The target was an MPN domain-containing protein from Gammaproteobacteria. Its binding site was largely helical, with a hydrophobic stretch bordered by loops and acidic side chains.

Target sequence: MKNIHLSSVTYITHRPVTAEDIIAEALGLLETQLRAHGDISLTSPETVKDYLKLRLAAREREIFGVLLLDTRHRLIRYEELFHGTIDSATVHPREVVKAALQHNAAAVIFTHNHPSGLSDPSEADKMLTQKLIGALSLIDVRVLDHLIVGADEPYSFAEHGLL

The starting design was an 81-residue minibinder with three helices, which met the target mainly through the first and third.

Starting binder sequence: SLRLLLRFLRRFAKDIVKQLGVESPGAERDIREFVEAVRRRLEEFFKRIGEEEHRKHAEEVARIISEELEKFLRKLRRRRQ

A model of the two together, with the target as the first chain:
């Protein structure tokens, strides 16, 4: 019996890289440069939704990320904390709390994509969000929103009264 | 996705104008010039490149956007004076 799982995972097939991939990576690089302009930040919901759509909509795997914000809700940092989760509901509050503390965040916005293209939250998404709100409240970090990125416009928990 | 990027940049530029307190017809013109300059340079850039070496290309896209953003910010800061 030939057993393919004995093959090394070192065989990497190159996938075509798209303009969307270039733009997503470019925005990550630009975000680092924007930190030097302390009087400028991502603040409006529509601008944040476009940013996250550019970063996440073309990703093939589910990714859970966090926008870490200061007391004036200026973007400190965007971090992608969990990748490729089969159970899309499993996010570890400990890691979210660590990220918030590492960057002295006063507030956060959560985000994740649905590779299916559907942006509506699952019940698991809603339960996870409440769990994370609870964890962050203990360290005085406010959760401003949770944005789900699909094929269409991102779904906002705040706009739908889920926060 | 270039269309979505340009929409993002337009919205972001409007946010910046509000944050700096320089809303005016001149600032709206500066927004349009910024977005149009990025559009032209990125359209030309993407026509010239192949699909390989995309990491190097991401650095160049970031540089293009950063250069035009800096020009836009200089105009806005002069309006605050």
């Amino acid at each position: 019996m030939k057993n393919i799982h004995l093959s090394s995972v070192t065989y990497i097939t190159h996938r075509p890289v798209t303009a969307e991939d270039i733009i997503a990576e470019a925005l990550g690089l630009l975000e680092t440069q924007l930190r030097a302009h302390g009087d400028i930040s991502l603040t409006s919901p529509e601008t944040v939704k476009d940013y996250l759509k550019l970063r996440l909509a073309a990703r093939e795997r589910e990714i859970f990320g966090v926008l870490l914000l200061d007391t004036r809700h200026r973007l400190i940092r965007y971090e992608e904390l969990f990748h490729g989760t089969i159970d899309s509901a499993t996010v570890h509050p400990r890691e979210v709390v660590k990220a918030a503390l590492q960057h002295n965040a006063a507030a956060v916005i959560f985000t994740h994509n649905h590779p299916s293209g559907l942006s509506d939250p699952s019940e698991a998404d809603k339960m996870l969000t409440q769990k994370l709100i609870g964890a962050l409240s203990l360290i005085d970090v406010r959760v401003l929103d949770h944005l789900i990125v699909g094929a269409d416009e991102p779904y906002s928990f705040a706009e739908h009264g889920l926060l | 996705s270039l269309r979505l990027l340009l929409r993002f940049l337009r919205r972001f530029a409007k946010d910046i104008v509000k944050q700096l307190g320089v809303e005016s017809p001149g600032a709206e013109r500066d927004i349009r010039e910024f977005v149009e300059a990025v559009r032209r340079r990125l359209e030309e850039f993407f026509k010239r490149i192949g699909e390989e070496e995309h990491r190097k290309h991401a650095e160049e896209v970031a540089r293009i956007i950063s250069e035009e953003l800096e020009k836009f910010l200089r105009k806005l800061r002069r309006r605050r004076q």

All structures and changes in binding described here were predicted by computation, and none was measured. Each variant was made from the best design so far and compared with it.

## Variant 1: F8N+A62N

Binder F8, in helix 1, lay among target L42, T47, D50, Y51 and L54, while binder A62, in helix 3, rested on target A26 and L29. Predicted binding suffered severely with F8N+A62N.

The variant could not be placed reliably on the target. Burying polar amides against mostly nonpolar surfaces was probably costly, though the blame could not be divided between the substitutions.

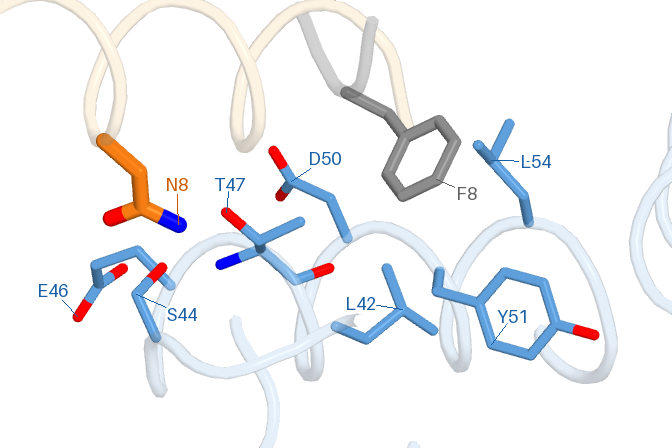
F8N, with the variant overlaid on the earlier pose, near target L42, T47, D50, Y51 and L54 (old side chain gray, new one orange, target residues blue). The close-ups each come from a single predicted structure, whose polar contacts are dashed; a bond that most other predictions lack is treated as absent in the text.

## Variant 2: R55Y

Binder R55, in helix 3, only grazed target E25. The R55Y variant was predicted to be probably indistinguishable from the best design so far and was not kept.

The tyrosine found no lasting partner, and a few contacts shifted elsewhere. One marginal side chain had apparently replaced another.

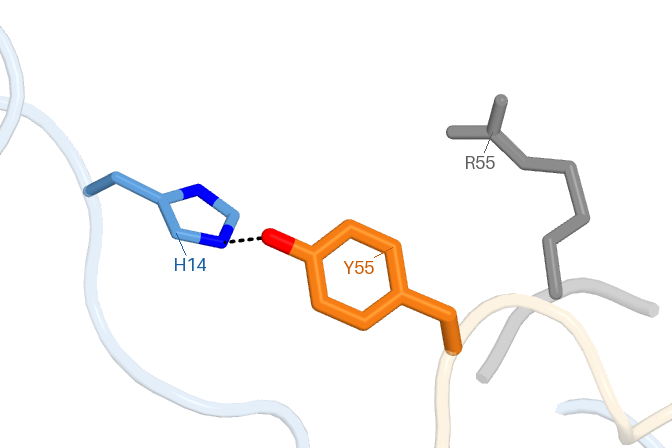
R55Y near target H14, with the old binder overlaid on the new pose.

## Variant 3: F8M

Binder F8 sat between target L42 and L54, also touching T47, D50 and Y51. F8M brought a predicted loss of affinity and was discarded.

Methionine reached target L27 but gave up L42, and binder Q19 lost its hydrogen bond to target T43. Hydrophobicity alone seemed insufficient: a broad, rigid ring probably filled this space better than a flexible chain.

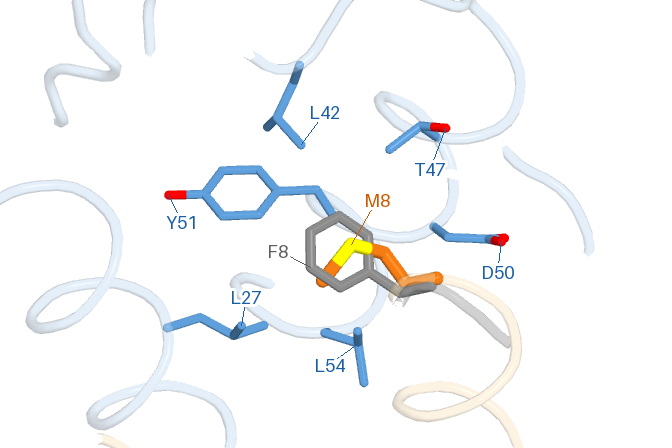
F8M among target L27, L42, T47, D50, Y51 and L54.

## Variant 4: F12A+Q19L

In helix 1, binder F12 packed against target L34, I40, L42 and T47, and binder Q19 hydrogen-bonded to target T43 and the backbone of S41. Introduced together, F12A+Q19L severely compromised predicted affinity.

Alanine scarcely reached target T47, and leucine merely brushed S41. Losing both a large buried ring and a hydrogen-bonding amide plausibly loosened this side of the interface, but their separate costs remained unknown.

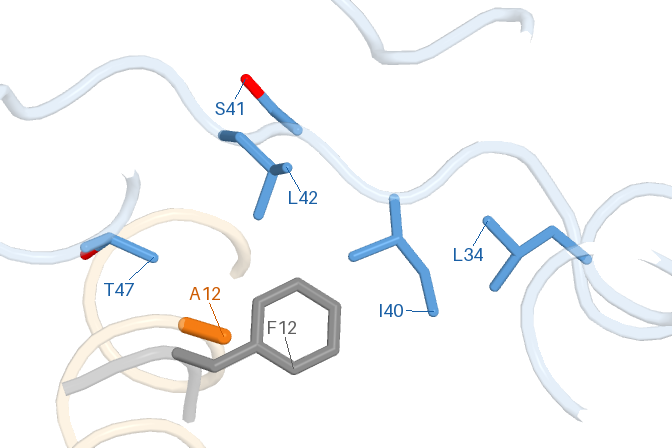
F12A beside target L34, I40, S41, L42 and T47.

## Variant 5: E52G

Binder E52, in the loop between helices 2 and 3, had no stable contact with the target. E52G appeared to leave predicted affinity higher, and the variant became the best design so far.

Glycine made no contact either, and binder R77 and R80 lost their salt bridges to target D39, so the contacts did not explain the gain. Glycine tolerates backbone angles that other residues disfavor and may have eased the turn.

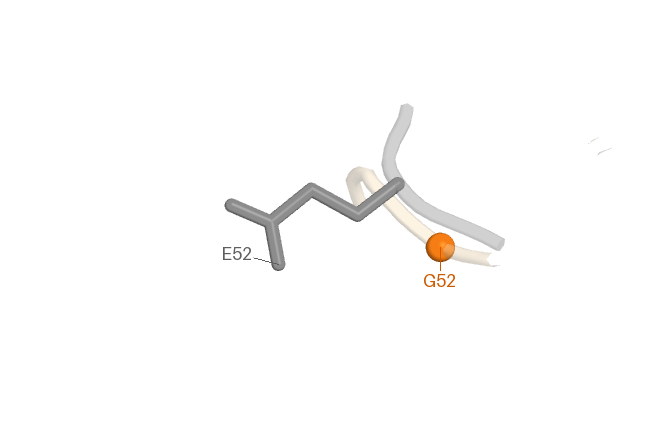
E52G, with no target residue close enough to be drawn.

## Variant 6: R11K

Binder R11, in helix 1, lay against target E46 and formed a salt bridge with D50. With R11K, predicted binding was essentially unaffected, and arginine stayed.

Lysine preserved these interactions and also touched target T47. A long, positively charged side chain of either kind seemed to suit this acidic patch.

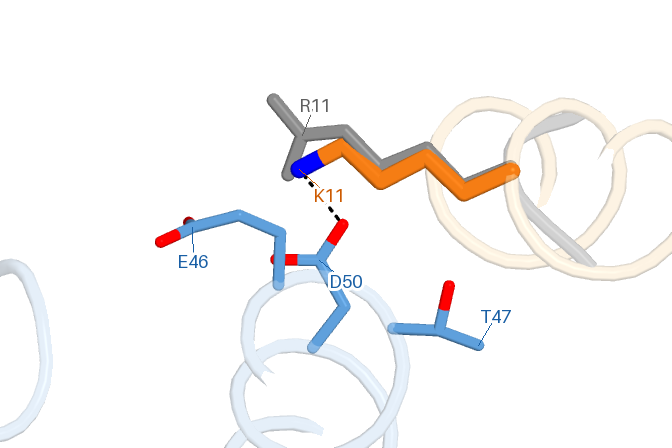
R11K beside target E46, T47 and D50.

## Variant 7: L69I

Binder L69, in helix 3, was just within reach of target L34. L69I was predicted to bind about as tightly as the best design so far and was not adopted.

Isoleucine packed more fully on target L34, while binder F8 lost a contact with target L27. The similar hydrophobic side chains probably just redistributed the packing.

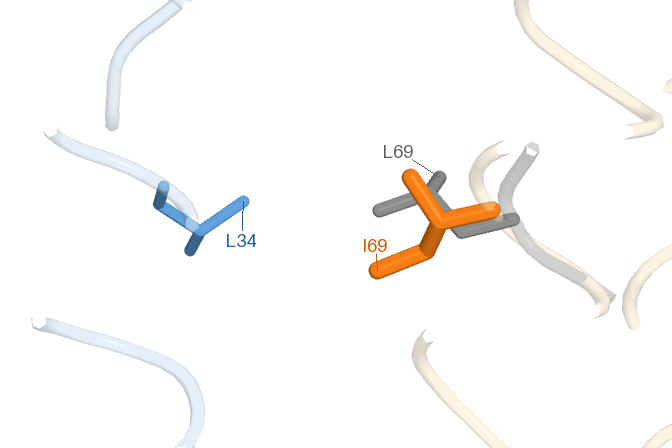
L69I next to target L34.

## Variant 8: K47E+R55Y

Binder K47, in helix 2, had no regular partner on the target, while binder R55 by now formed a salt bridge with target E25. K47E+R55Y gave a predicted gain in affinity, and both substitutions were carried forward.

E47 stayed clear of the target, and Y55 traded the salt bridge for packing on target L29. R55Y alone had made no difference before E52G, so the gain could have come from K47E, the combination or the altered loop context.

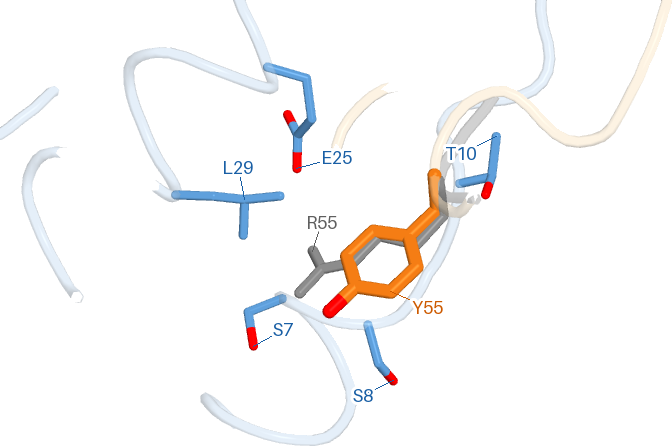
R55Y with target S7, S8, T10, E25 and L29.

## Variant 9: F46H

Binder F46, in helix 2, covered target A19, I22 and I23. Introduced into the binder, F46H left predicted affinity about the same and was not retained.

Histidine held no steady contact, and binder V61 lost its packing on target I22. The contacts did not explain this tolerance, which suggested that F46 mattered less than its packing implied.

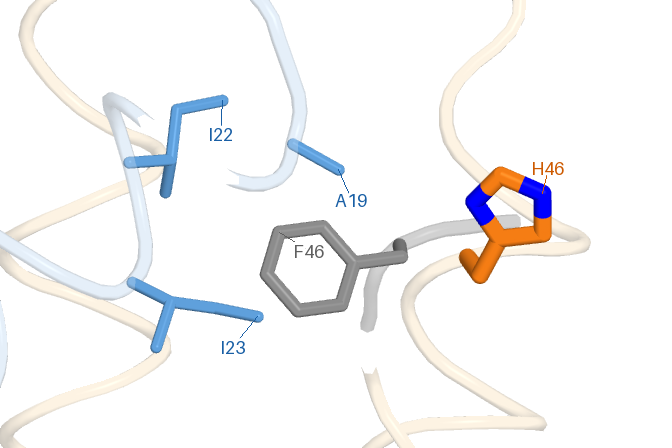
F46H near target A19, I22 and I23.

## Variant 10: A62E

Binder A62 faced target A26 and L29 from helix 3. A62E seemed to leave predicted affinity where it was, so alanine remained.

Glutamate kept both contacts and added target L30, perhaps packing its methylene groups while its charge stayed exposed. This tolerance hinted that F8N had been the larger problem in variant 1, although asparagine could behave differently from glutamate.

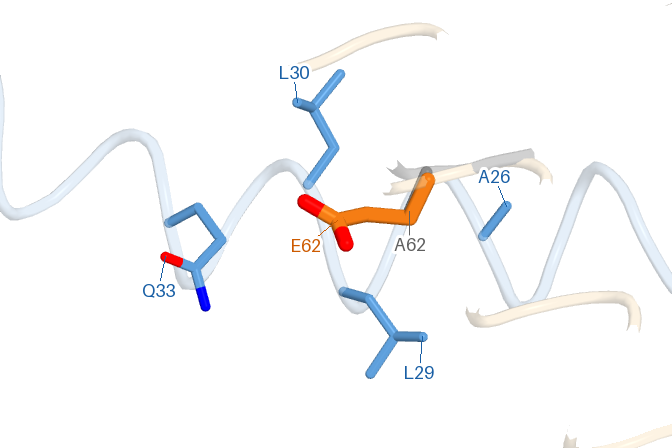
A62E beside target A26, L29, L30 and Q33.

## Variant 11: H57T

Binder H57, early in helix 3, leaned on target I22. Predicted binding suffered with H57T, which was dropped.

Threonine still touched target I22, but nearby binder H54 lost its packing on target D21, I22 and E25. A short, beta-branched residue, less suited to a helix, may have disturbed the adjoining loop.

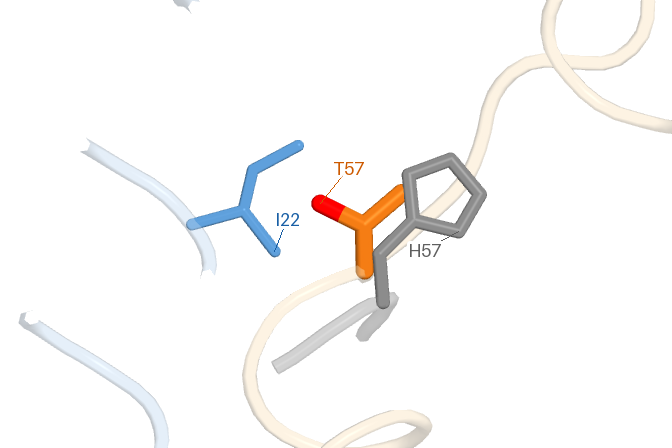
H57T against target I22.

## Variant 12: R7A

Binder R7, in helix 1, formed salt bridges with target D50 and E153, despite lying near the like-charged K53. The R7A variant was predicted to bind more loosely than the best design so far and was set aside.

Alanine hardly reached target D50, and binder D15 lost a hydrogen bond to the backbone of target S44. Arginine's attraction to the acidic residues had evidently outweighed any repulsion from the lysine.

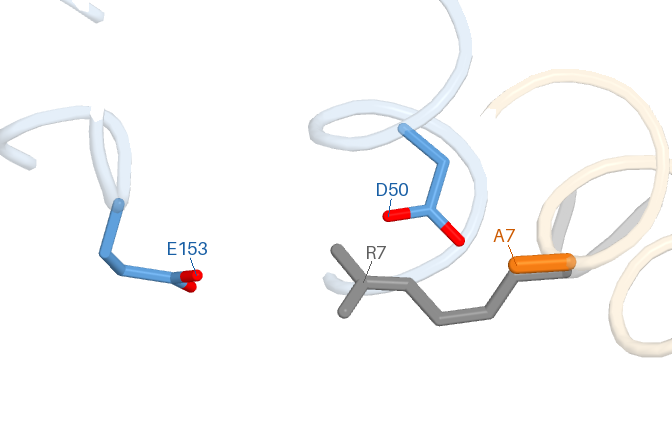
R7A near target D50 and E153.

## Variant 13: E59V

Binder E59, in helix 3, made only glancing contact with target L29. E59V registered a predicted loss of affinity and was not kept.

Valine touched target L29 just as lightly, so the contacts offered no explanation. Its poorer helix propensity, or the exposure of a hydrophobic group to water, might have been responsible.

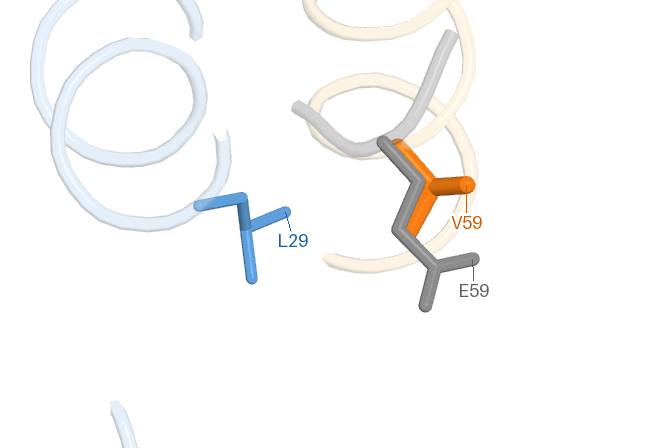
E59V near target L29.

## Variant 14: E53L

Binder E53, in the loop before helix 3, did not engage the target consistently. Introducing E53L improved predicted affinity, making this variant the best design so far.

Leucine settled against target V17, T18, A19 and I22. Binder Y55 gained packing on target V17 and D21 as binder H54 lost it. The likely benefit was that leucine could cover a largely nonpolar patch unsuited to a charged glutamate.

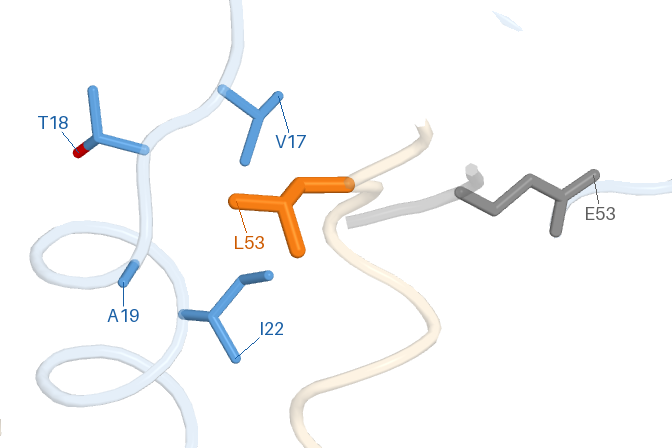
E53L with target V17, T18, A19 and I22, the old binder overlaid on the new pose.

## Variant 15: Y55R

Binder Y55 now lay across target V17, D21 and E25. Reverting it with Y55R seemed to leave predicted affinity unchanged, and tyrosine was retained.

Arginine kept the contact with target V17 and formed a salt bridge with E25. Charge pairing and aromatic packing appeared interchangeable here, further reason not to credit tyrosine alone for variant 8.

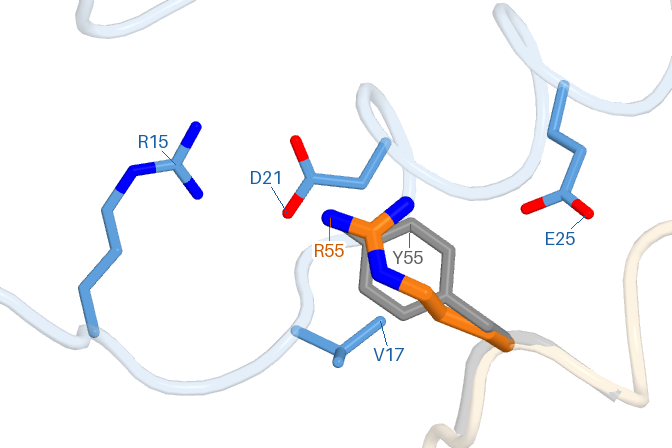
Y55R among target R15, V17, D21 and E25.

## Variant 16: L20K

Binder L20, in helix 1, had no persistent contact with the target. Predicted binding was essentially unaffected by L20K, which was not taken forward.

Lysine formed no lasting interaction, even with target D39 in the vicinity. The position probably lay too far outside the interface for its charge to matter.

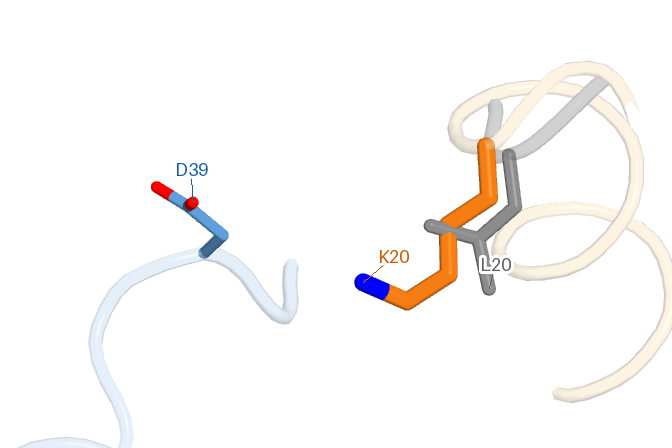
L20K with target D39.

## Variant 17: L2F+L20N

In helix 1, binder L2 skimmed target I23, while L20 remained off the interface. L2F+L20N was predicted to be probably indistinguishable from the best design so far and was not adopted.

Phenylalanine packed on target I23, asparagine found no partner, and binder F12 lost contact with target T47. The added packing may have been too peripheral to help, or was offset by the other changes.

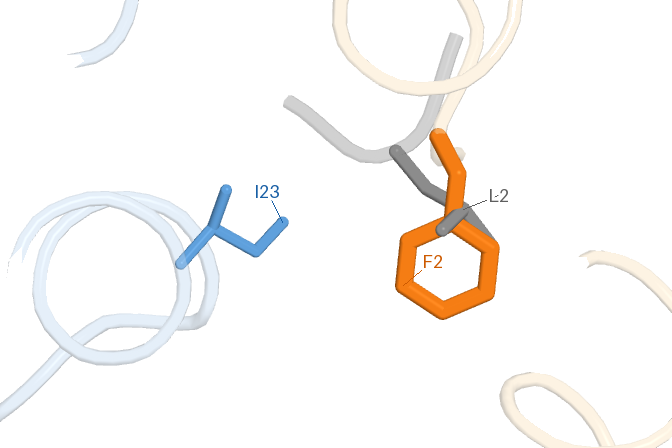
L2F beside target I23.

## The resulting design

The best design overall was variant 14, carrying K47E+E52G+E53L+R55Y. It had a confidently modelled interface and was predicted to bind far better than the starting design.

Final binder sequence: SLRLLLRFLRRFAKDIVKQLGVESPGAERDIREFVEAVRRRLEEFFERIGEGLHYKHAEEVARIISEELEKFLRKLRRRRQ

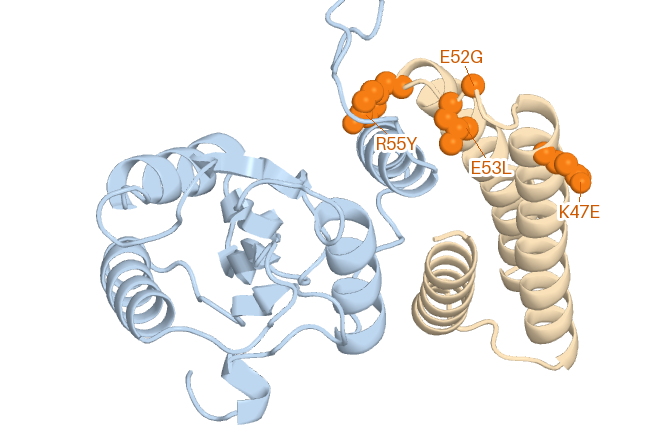
The whole final complex, with the target pale blue, the binder pale orange and side chains that differ from the start shown as orange spheres.

The predictions favored a binder anchored by helix 1, with an aromatic F8 against target L42, Y51 and L54, and R7 pairing with target D50 and E153. Either arginine or lysine served at binder position 11. A bulky F12 and a hydrogen-bonding Q19 were also favored, though tested only together.

At the other end of the site, the predictions favored a flexible G52, a hydrophobic L53 over target V17, A19 and I22, and histidine over threonine at binder position 57. Binder positions 20, 46, 55, 62 and 69 were more forgiving, and extra contacts alone did not assure a gain. The changes to avoid were replacing the helix 1 aromatics with smaller or polar residues, removing the charge of R7, and putting beta-branched residues at binder positions 57 and 59.